Shaping a nanobody against the GspB C-terminal domain

An aspartate in a loop, just ahead of a strand of three consecutive leucines, marks this site on a type II secretion system protein from Pseudomonadota that contains a GspB C-terminal domain.

The target sequence is: MRFSDLPVEVQVEIPKLQITVHAYSPVPKERLVGINDLLLREGGSVSPDLKLEQITPDGMVMTYKGYRFRRGVR

The starting binder, a nanobody, is: QVQLVETGGGLVQAGGSLRLSCAASGNIFSFDMMGWFRQAPGKQRELVAAITRDGSTNYADSVKGRFTISRDNTKGSVYLQMNSLKPEDTAVYYCAALYELGPDRWRMYWGRGTQVTVSS

Backbone model:
Amino acid sequence: MRFSDLPVEVQVEIPKLQITVHAYSPVPKERLVGINDLLLREGGSVSPDLKLEQITPDGMVMTYKGYRFRRGVR
Amino acid sequence: QVQLVETGGGLVQAGGSLRLSCAASGNIFSFDMMGWFRQAPGKQRELVAAITRDGSTNYADSVKGRFTISRDNTKGSVYLQMNSLKPEDTAVYYCAALYELGPDRWRMYWGRGTQVTVSS
């Protein structure tokens, strides 16, 4: 599911996310994503309800209030 | 609040050396990691080198053996010694500092960047 596939009321609750860093590696511990002024490993939270679940070679998978969605690096 | 100021950038011929310095204002002893990122035109910002509070280092493969990161906890500074520079090292270099907020989650502070240009 892409971000644009989420219900509109869910999309408006998610703040604008600027991806500042995206580093992928086959080694999970080396994966990092920068979002706004935060740097996260897999499992890190952007906010209490918004989690970075997985870092992929071309983006990431996030969860928000039980919705799981994909996001690119743009 | 926190400001990171890079110095030491400039124009250098291939094979030359530069030393970048980063001074942090505020309580710099509280940062868990400091490092350098770079961004060439049309590319994503990439990690160059990082150093933890206890001195552990990490380098991008493209700079291993040529670049050395160091940290002076008494002066609150981080440095990047860049040797054997190549034109492909041309980029804006950003100092970054990380403050741990929790598991797998850091506050990232960025400097304004300093231009490094390596001519052939």

Numbering runs sequentially along each chain, without an antibody scheme. All structures and effects here come from computer predictions, not measurements.

At the start, the binder's CDR3 loop lies along target residues D37 to R41, while its framework residues F37 and W110 rest against target V21. Every replacement is in the binder, and each trial is compared with the working design, the best one up to that point.

1. Q: What happens when CDR3 receives L98K, D104N, R105K and W106F together? A: The set is expected to reduce affinity sharply. Originally, binder L98 and W106 cover target L39, D104 forms a salt bridge with target R41, and R105 reaches target L40 and S45. The variant has no reliable modelled placement, so neither new contacts nor a single cause can be identified.

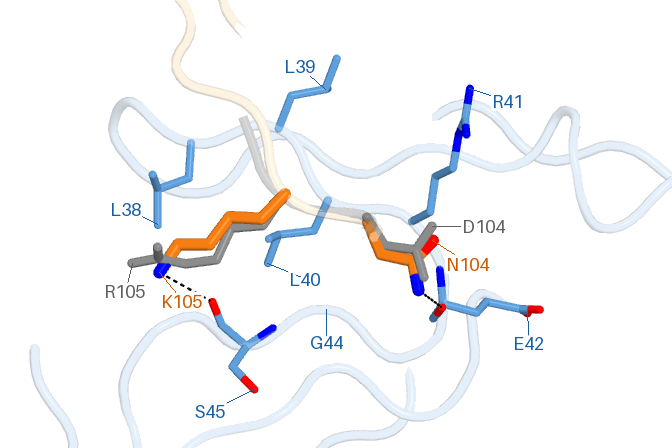
D104N and R105K near target L40, R41 and S45, with old side chains in gray, new ones in orange and target residues in blue. Each close-up shows one of several predicted models, with close polar atoms joined by dashes; only those that persist from model to model count as bonds in the text.

2. Q: How do L98F, P103L, W106L and R107S fare in the same loop? A: They are expected to reduce affinity greatly, and the binding arrangement becomes uncertain. Leucine lacks the broad ring that binder W106 lays against target L39 and R41, while serine cannot reproduce R107's salt bridge to target D37. Either loss could matter, as could the other replacements.

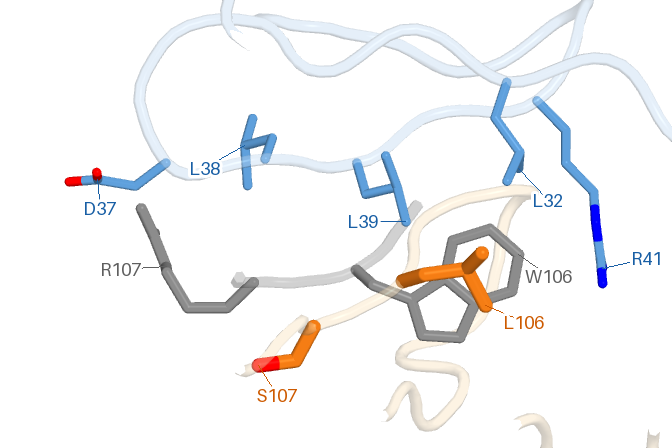
W106L and R107S beside target D37, L39 and R41.

3. Q: What about L98F, L101I, P103T and W106K, all in CDR3? A: Together they are expected to reduce affinity substantially, leaving no dependable fit. Binder L101 only grazes target L38, and P103 has no consistent partner. Lysine at 106 would bring positive charge near target L39 and R41, a plausible mismatch that this combination cannot isolate.

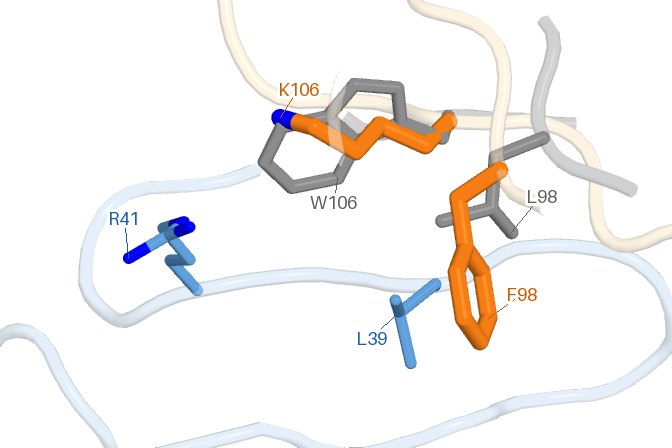
W106K and L98F with target L39 and R41.

4. Q: What follows from L98I, R105G, R107K and M108A? A: This group is expected to reduce affinity by a wide margin. Lysine keeps the charge that binder R107 presents to target D37, but glycine and alanine remove bulk that lay against target L40 and L39, respectively. With no trustworthy complex, lysine's own effect remains unknown.

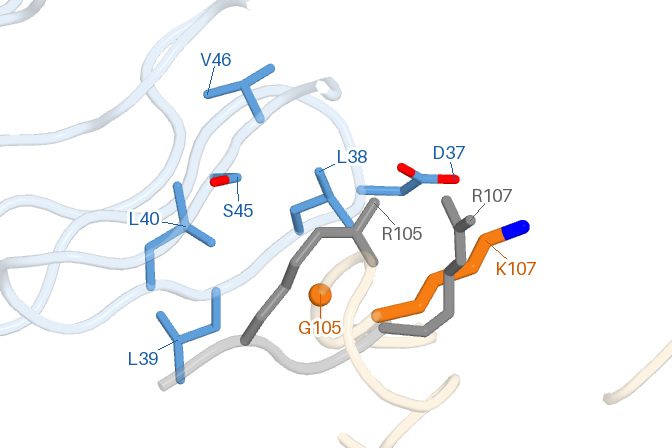
R105G and R107K, overlaid on the earlier design's pose, near target D37, L40 and S45.

5. Q: What does R107N do by itself? A: It is expected to reduce affinity drastically. Binder R107 lies against target D37 and pairs with its negative charge, whereas asparagine is shorter and neutral. The variant finds no convincing position on the target, suggesting that arginine's reach and charge help anchor CDR3.

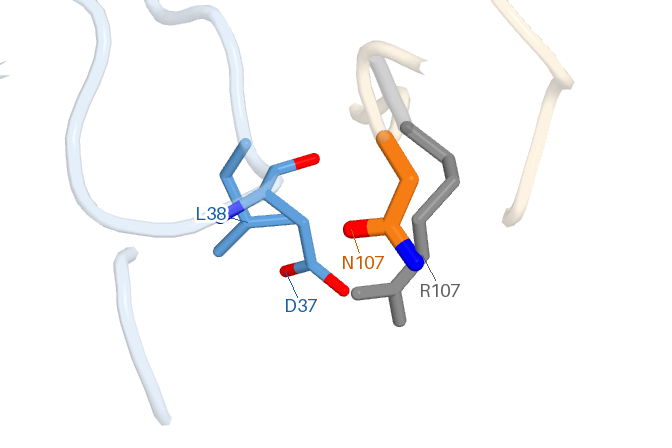
R107N, overlaid on the earlier design's pose, beside target D37 and L38.

6. Q: And if L101I, P103I and W106F accompany R107N? A: The combination is expected to reduce affinity heavily, again without a settled arrangement. Phenylalanine offers a smaller ring than tryptophan for target L39 and R41. However, R107N already causes a large predicted loss alone, so we learn only that its companions do not rescue it.

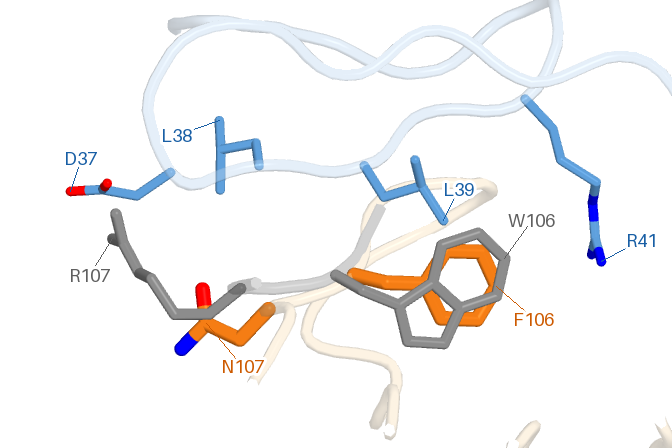
W106F and R107N with target D37, L39 and R41.

7. Q: What is the effect of M108R, near the end of CDR3? A: It is expected to reduce affinity severely. Binder M108 forms a backbone hydrogen bond with target D37 and rests its side chain against target L39. The variant cannot be placed with confidence. A long, charged side chain probably suits this leucine-rich surface poorly, even with an aspartate nearby.

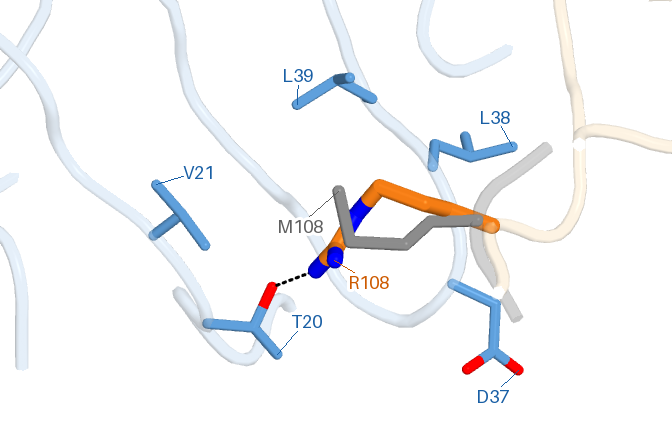
M108R among target V21, D37, L38 and L39.

8. Q: What comes of R105G alone? A: This replacement is expected to reduce affinity considerably. Binder R105 lies against target L40 and hydrogen-bonds to the backbone of target S45, while the glycine variant has no reliable fit. Glycine removes the side chain and also loosens the backbone, and this trial cannot separate those effects.

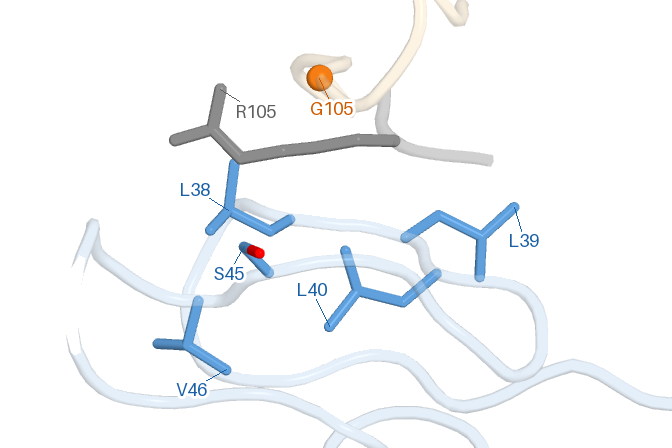
R105G, overlaid on the earlier design's pose, near target L40 and S45.

9. Q: How does M108I compare with the working design? A: It is expected to enhance affinity. The backbone hydrogen bond to target D37 remains, and the side chain shifts from target L39 to D37 and L38. Isoleucine is hydrophobic, branched and comfortable in an extended backbone, which may steady the pairing with the target. M108I joins the working design.

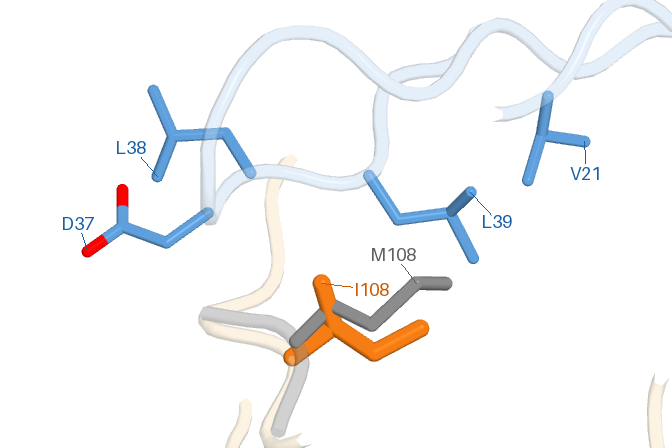
M108I beside target D37, L38 and L39.

10. Q: What does D104N do on its own in CDR3? A: This replacement is expected to enhance affinity. In the working design, binder D104 no longer shows its initial salt bridge to target R41. Asparagine keeps the backbone hydrogen bond and close contact with R41, and adds a hydrogen bond to the backbone of target E42. Its amide can donate hydrogen bonds, unlike charged aspartate, which may explain the gain. D104N is carried forward.

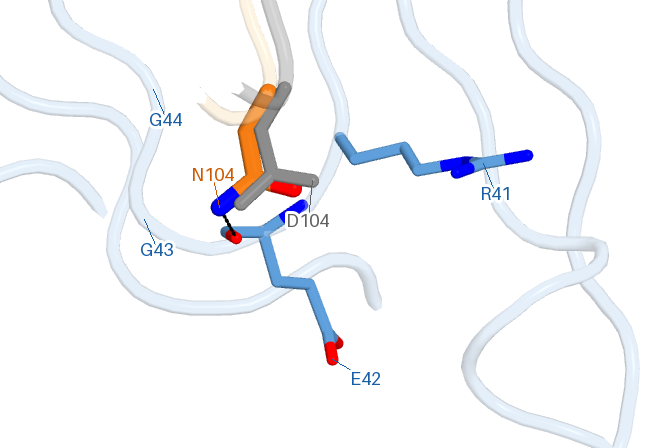
D104N with target R41, E42 and G43.

11. Q: What happens with S30Q in CDR1, G55D in CDR2, and Y99N and R105A in CDR3? A: Together they are expected to enhance affinity. Binder positions 30, 55 and 99 have no lasting target contact before or after. Alanine at 105 gives up arginine's hydrogen bond to target S45 and only brushes target L39 and L40. The contacts do not explain the gain, and no one replacement can take credit. Arginine is evidently dispensable in this setting, hinting that flexibility was glycine's problem in trial 8. All four enter the working design.

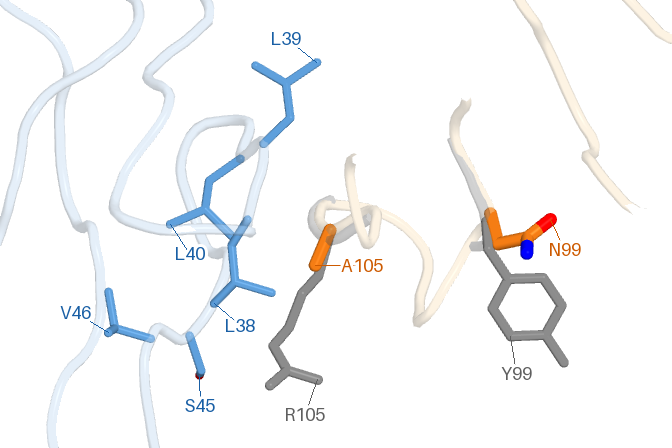
R105A and Y99N, shown with target L39, L40 and S45.

12. Q: How does the design respond to R107P? A: Proline is expected to reduce affinity dramatically, and no credible complex emerges. It removes the salt bridge to target D37 and may distort the backbone between binder W106 and I108, both hydrogen-bonded to the target. Loss of the charge pair is an explanation it shares with R107N.

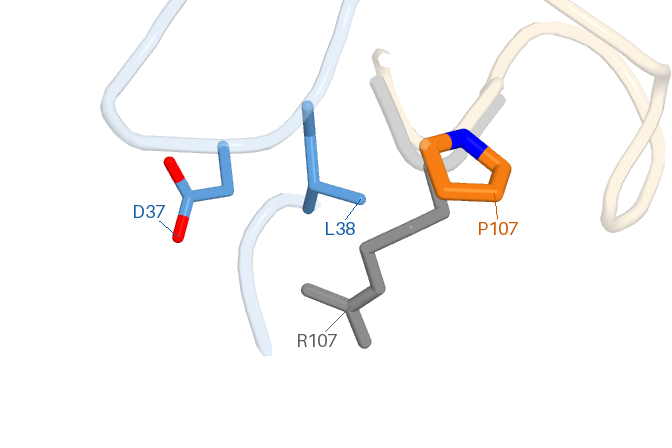
R107P beside target D37 and L38.

13. Q: What about M34L in CDR1? A: It is expected to leave affinity about the same. Neither methionine nor leucine makes sustained contact with the target, and the two are similar in size and hydrophobicity. The working design keeps M34.

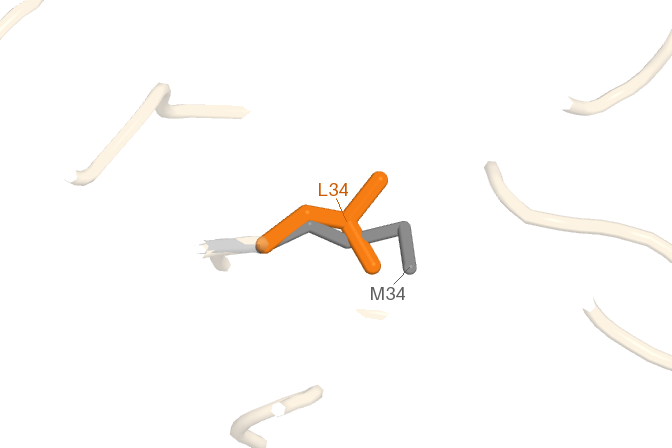
M34L, with no target residue close enough to be drawn.

14. Q: What results from A105V, W106I, R107N and I108H? A: This run of CDR3 replacements is expected to reduce affinity steeply. It alters the binder stretch facing target D37 to R41, removing both the tryptophan ring and the salt bridge, and the modelled placement becomes unreliable. R107N may be enough to account for that, so the others cannot be judged individually.

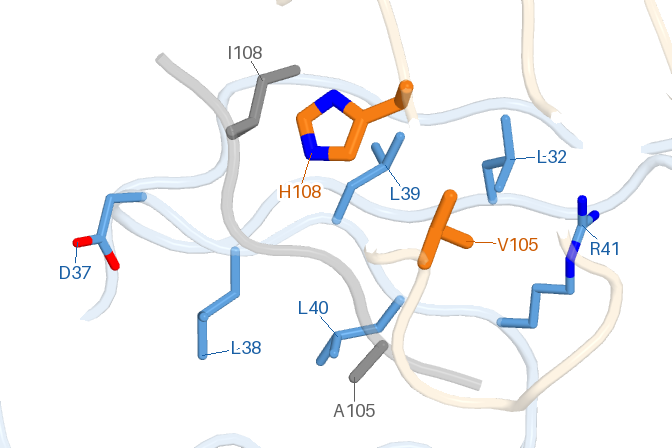
A105V and I108H along target D37, L38, L39 and L40.

15. Q: How do L98F, N104G, A105S and R107N perform? A: They are expected to reduce affinity strongly, with no well-defined fit. Binder L98 and A105 touch the target only lightly, but N104 now meets target R41, E42 and G43. Glycine removes that amide side chain while R107N removes the charge pair with target D37, so several causes are possible.

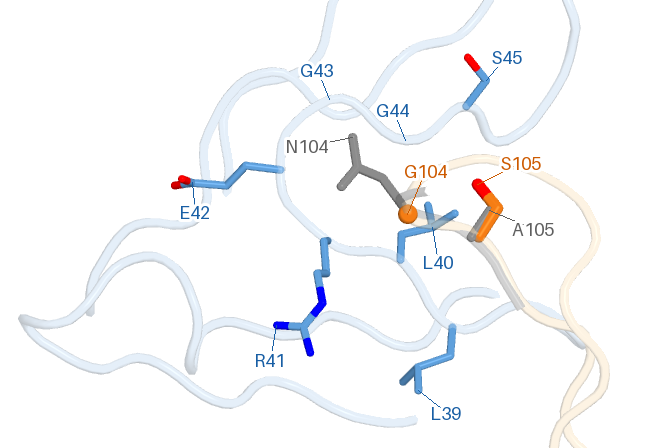
N104G and A105S near target L40, R41, E42 and G43.

16. Q: What is the effect of L98V, L101N, R107Y and I108E? A: These replacements are expected to reduce affinity by a large amount. Binder L98 and L101 have only glancing contacts to lose. Tyrosine cannot replace R107's charge, and glutamate at 108 would put an acid beside target D37 and L38. These remain inferences, since the variant's position on the target is unresolved.

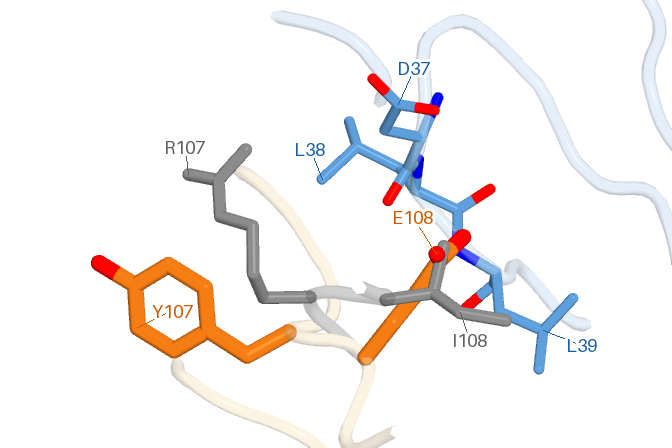
I108E and R107Y with target D37, L38 and L39.

17. Q: What does S56D do in CDR2? A: No appreciable change in affinity is expected. Neither serine nor aspartate engages the target consistently, so the added charge has no evident partner there. The working design retains S56.

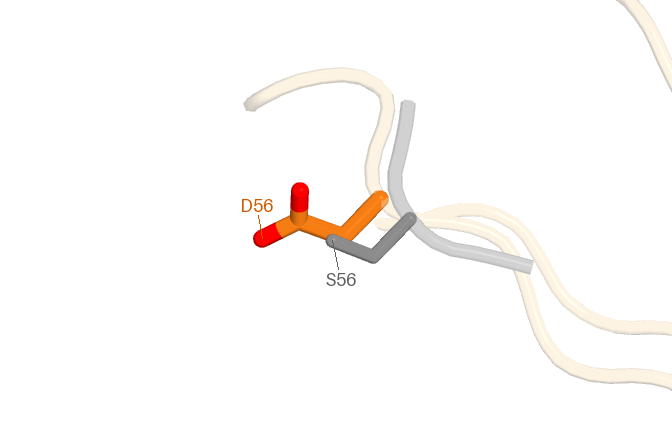
S56D, with no target residue near enough to be shown.

The best design overall is the one from trial 11, carrying S30Q, G55D, Y99N, D104N, R105A and M108I. It is expected to enhance affinity greatly over the start, although its interface is modelled with only moderate confidence.

The final sequence is: QVQLVETGGGLVQAGGSLRLSCAASGNIFQFDMMGWFRQAPGKQRELVAAITRDDSTNYADSVKGRFTISRDNTKGSVYLQMNSLKPEDTAVYYCAALNELGPNAWRIYWGRGTQVTVSS

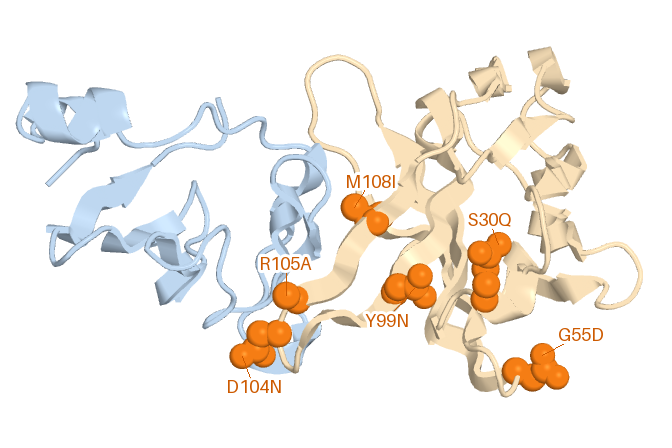
The whole final complex, with the target in pale blue, the binder in pale orange and side chains that differ from the start as orange spheres.

The predictions favor a CDR3 that pairs backbone to backbone with the target, through binder 104 to target R41, 106 to L39 and 108 to D37. They favor arginine at 107 for target D37, isoleucine at 108 against target L38, and asparagine at 104 to reach the backbone of target E42. Tryptophan at 106 covers target L39 and R41, and every variant lacking it fares poorly, though it is never replaced alone. Position 105 can be as small as alanine in the final setting.

The framework completes the modelled interface. Binder F37 and W110 supply aromatic surfaces for target V21, binder Q44 meets target V21 and H22, and binder R45 pairs its backbone with target T20. No trial tests these positions.

The clearest things to avoid are asparagine or proline at binder 107, arginine at 108 and glycine at 105, each of which alone brings a large predicted loss of affinity.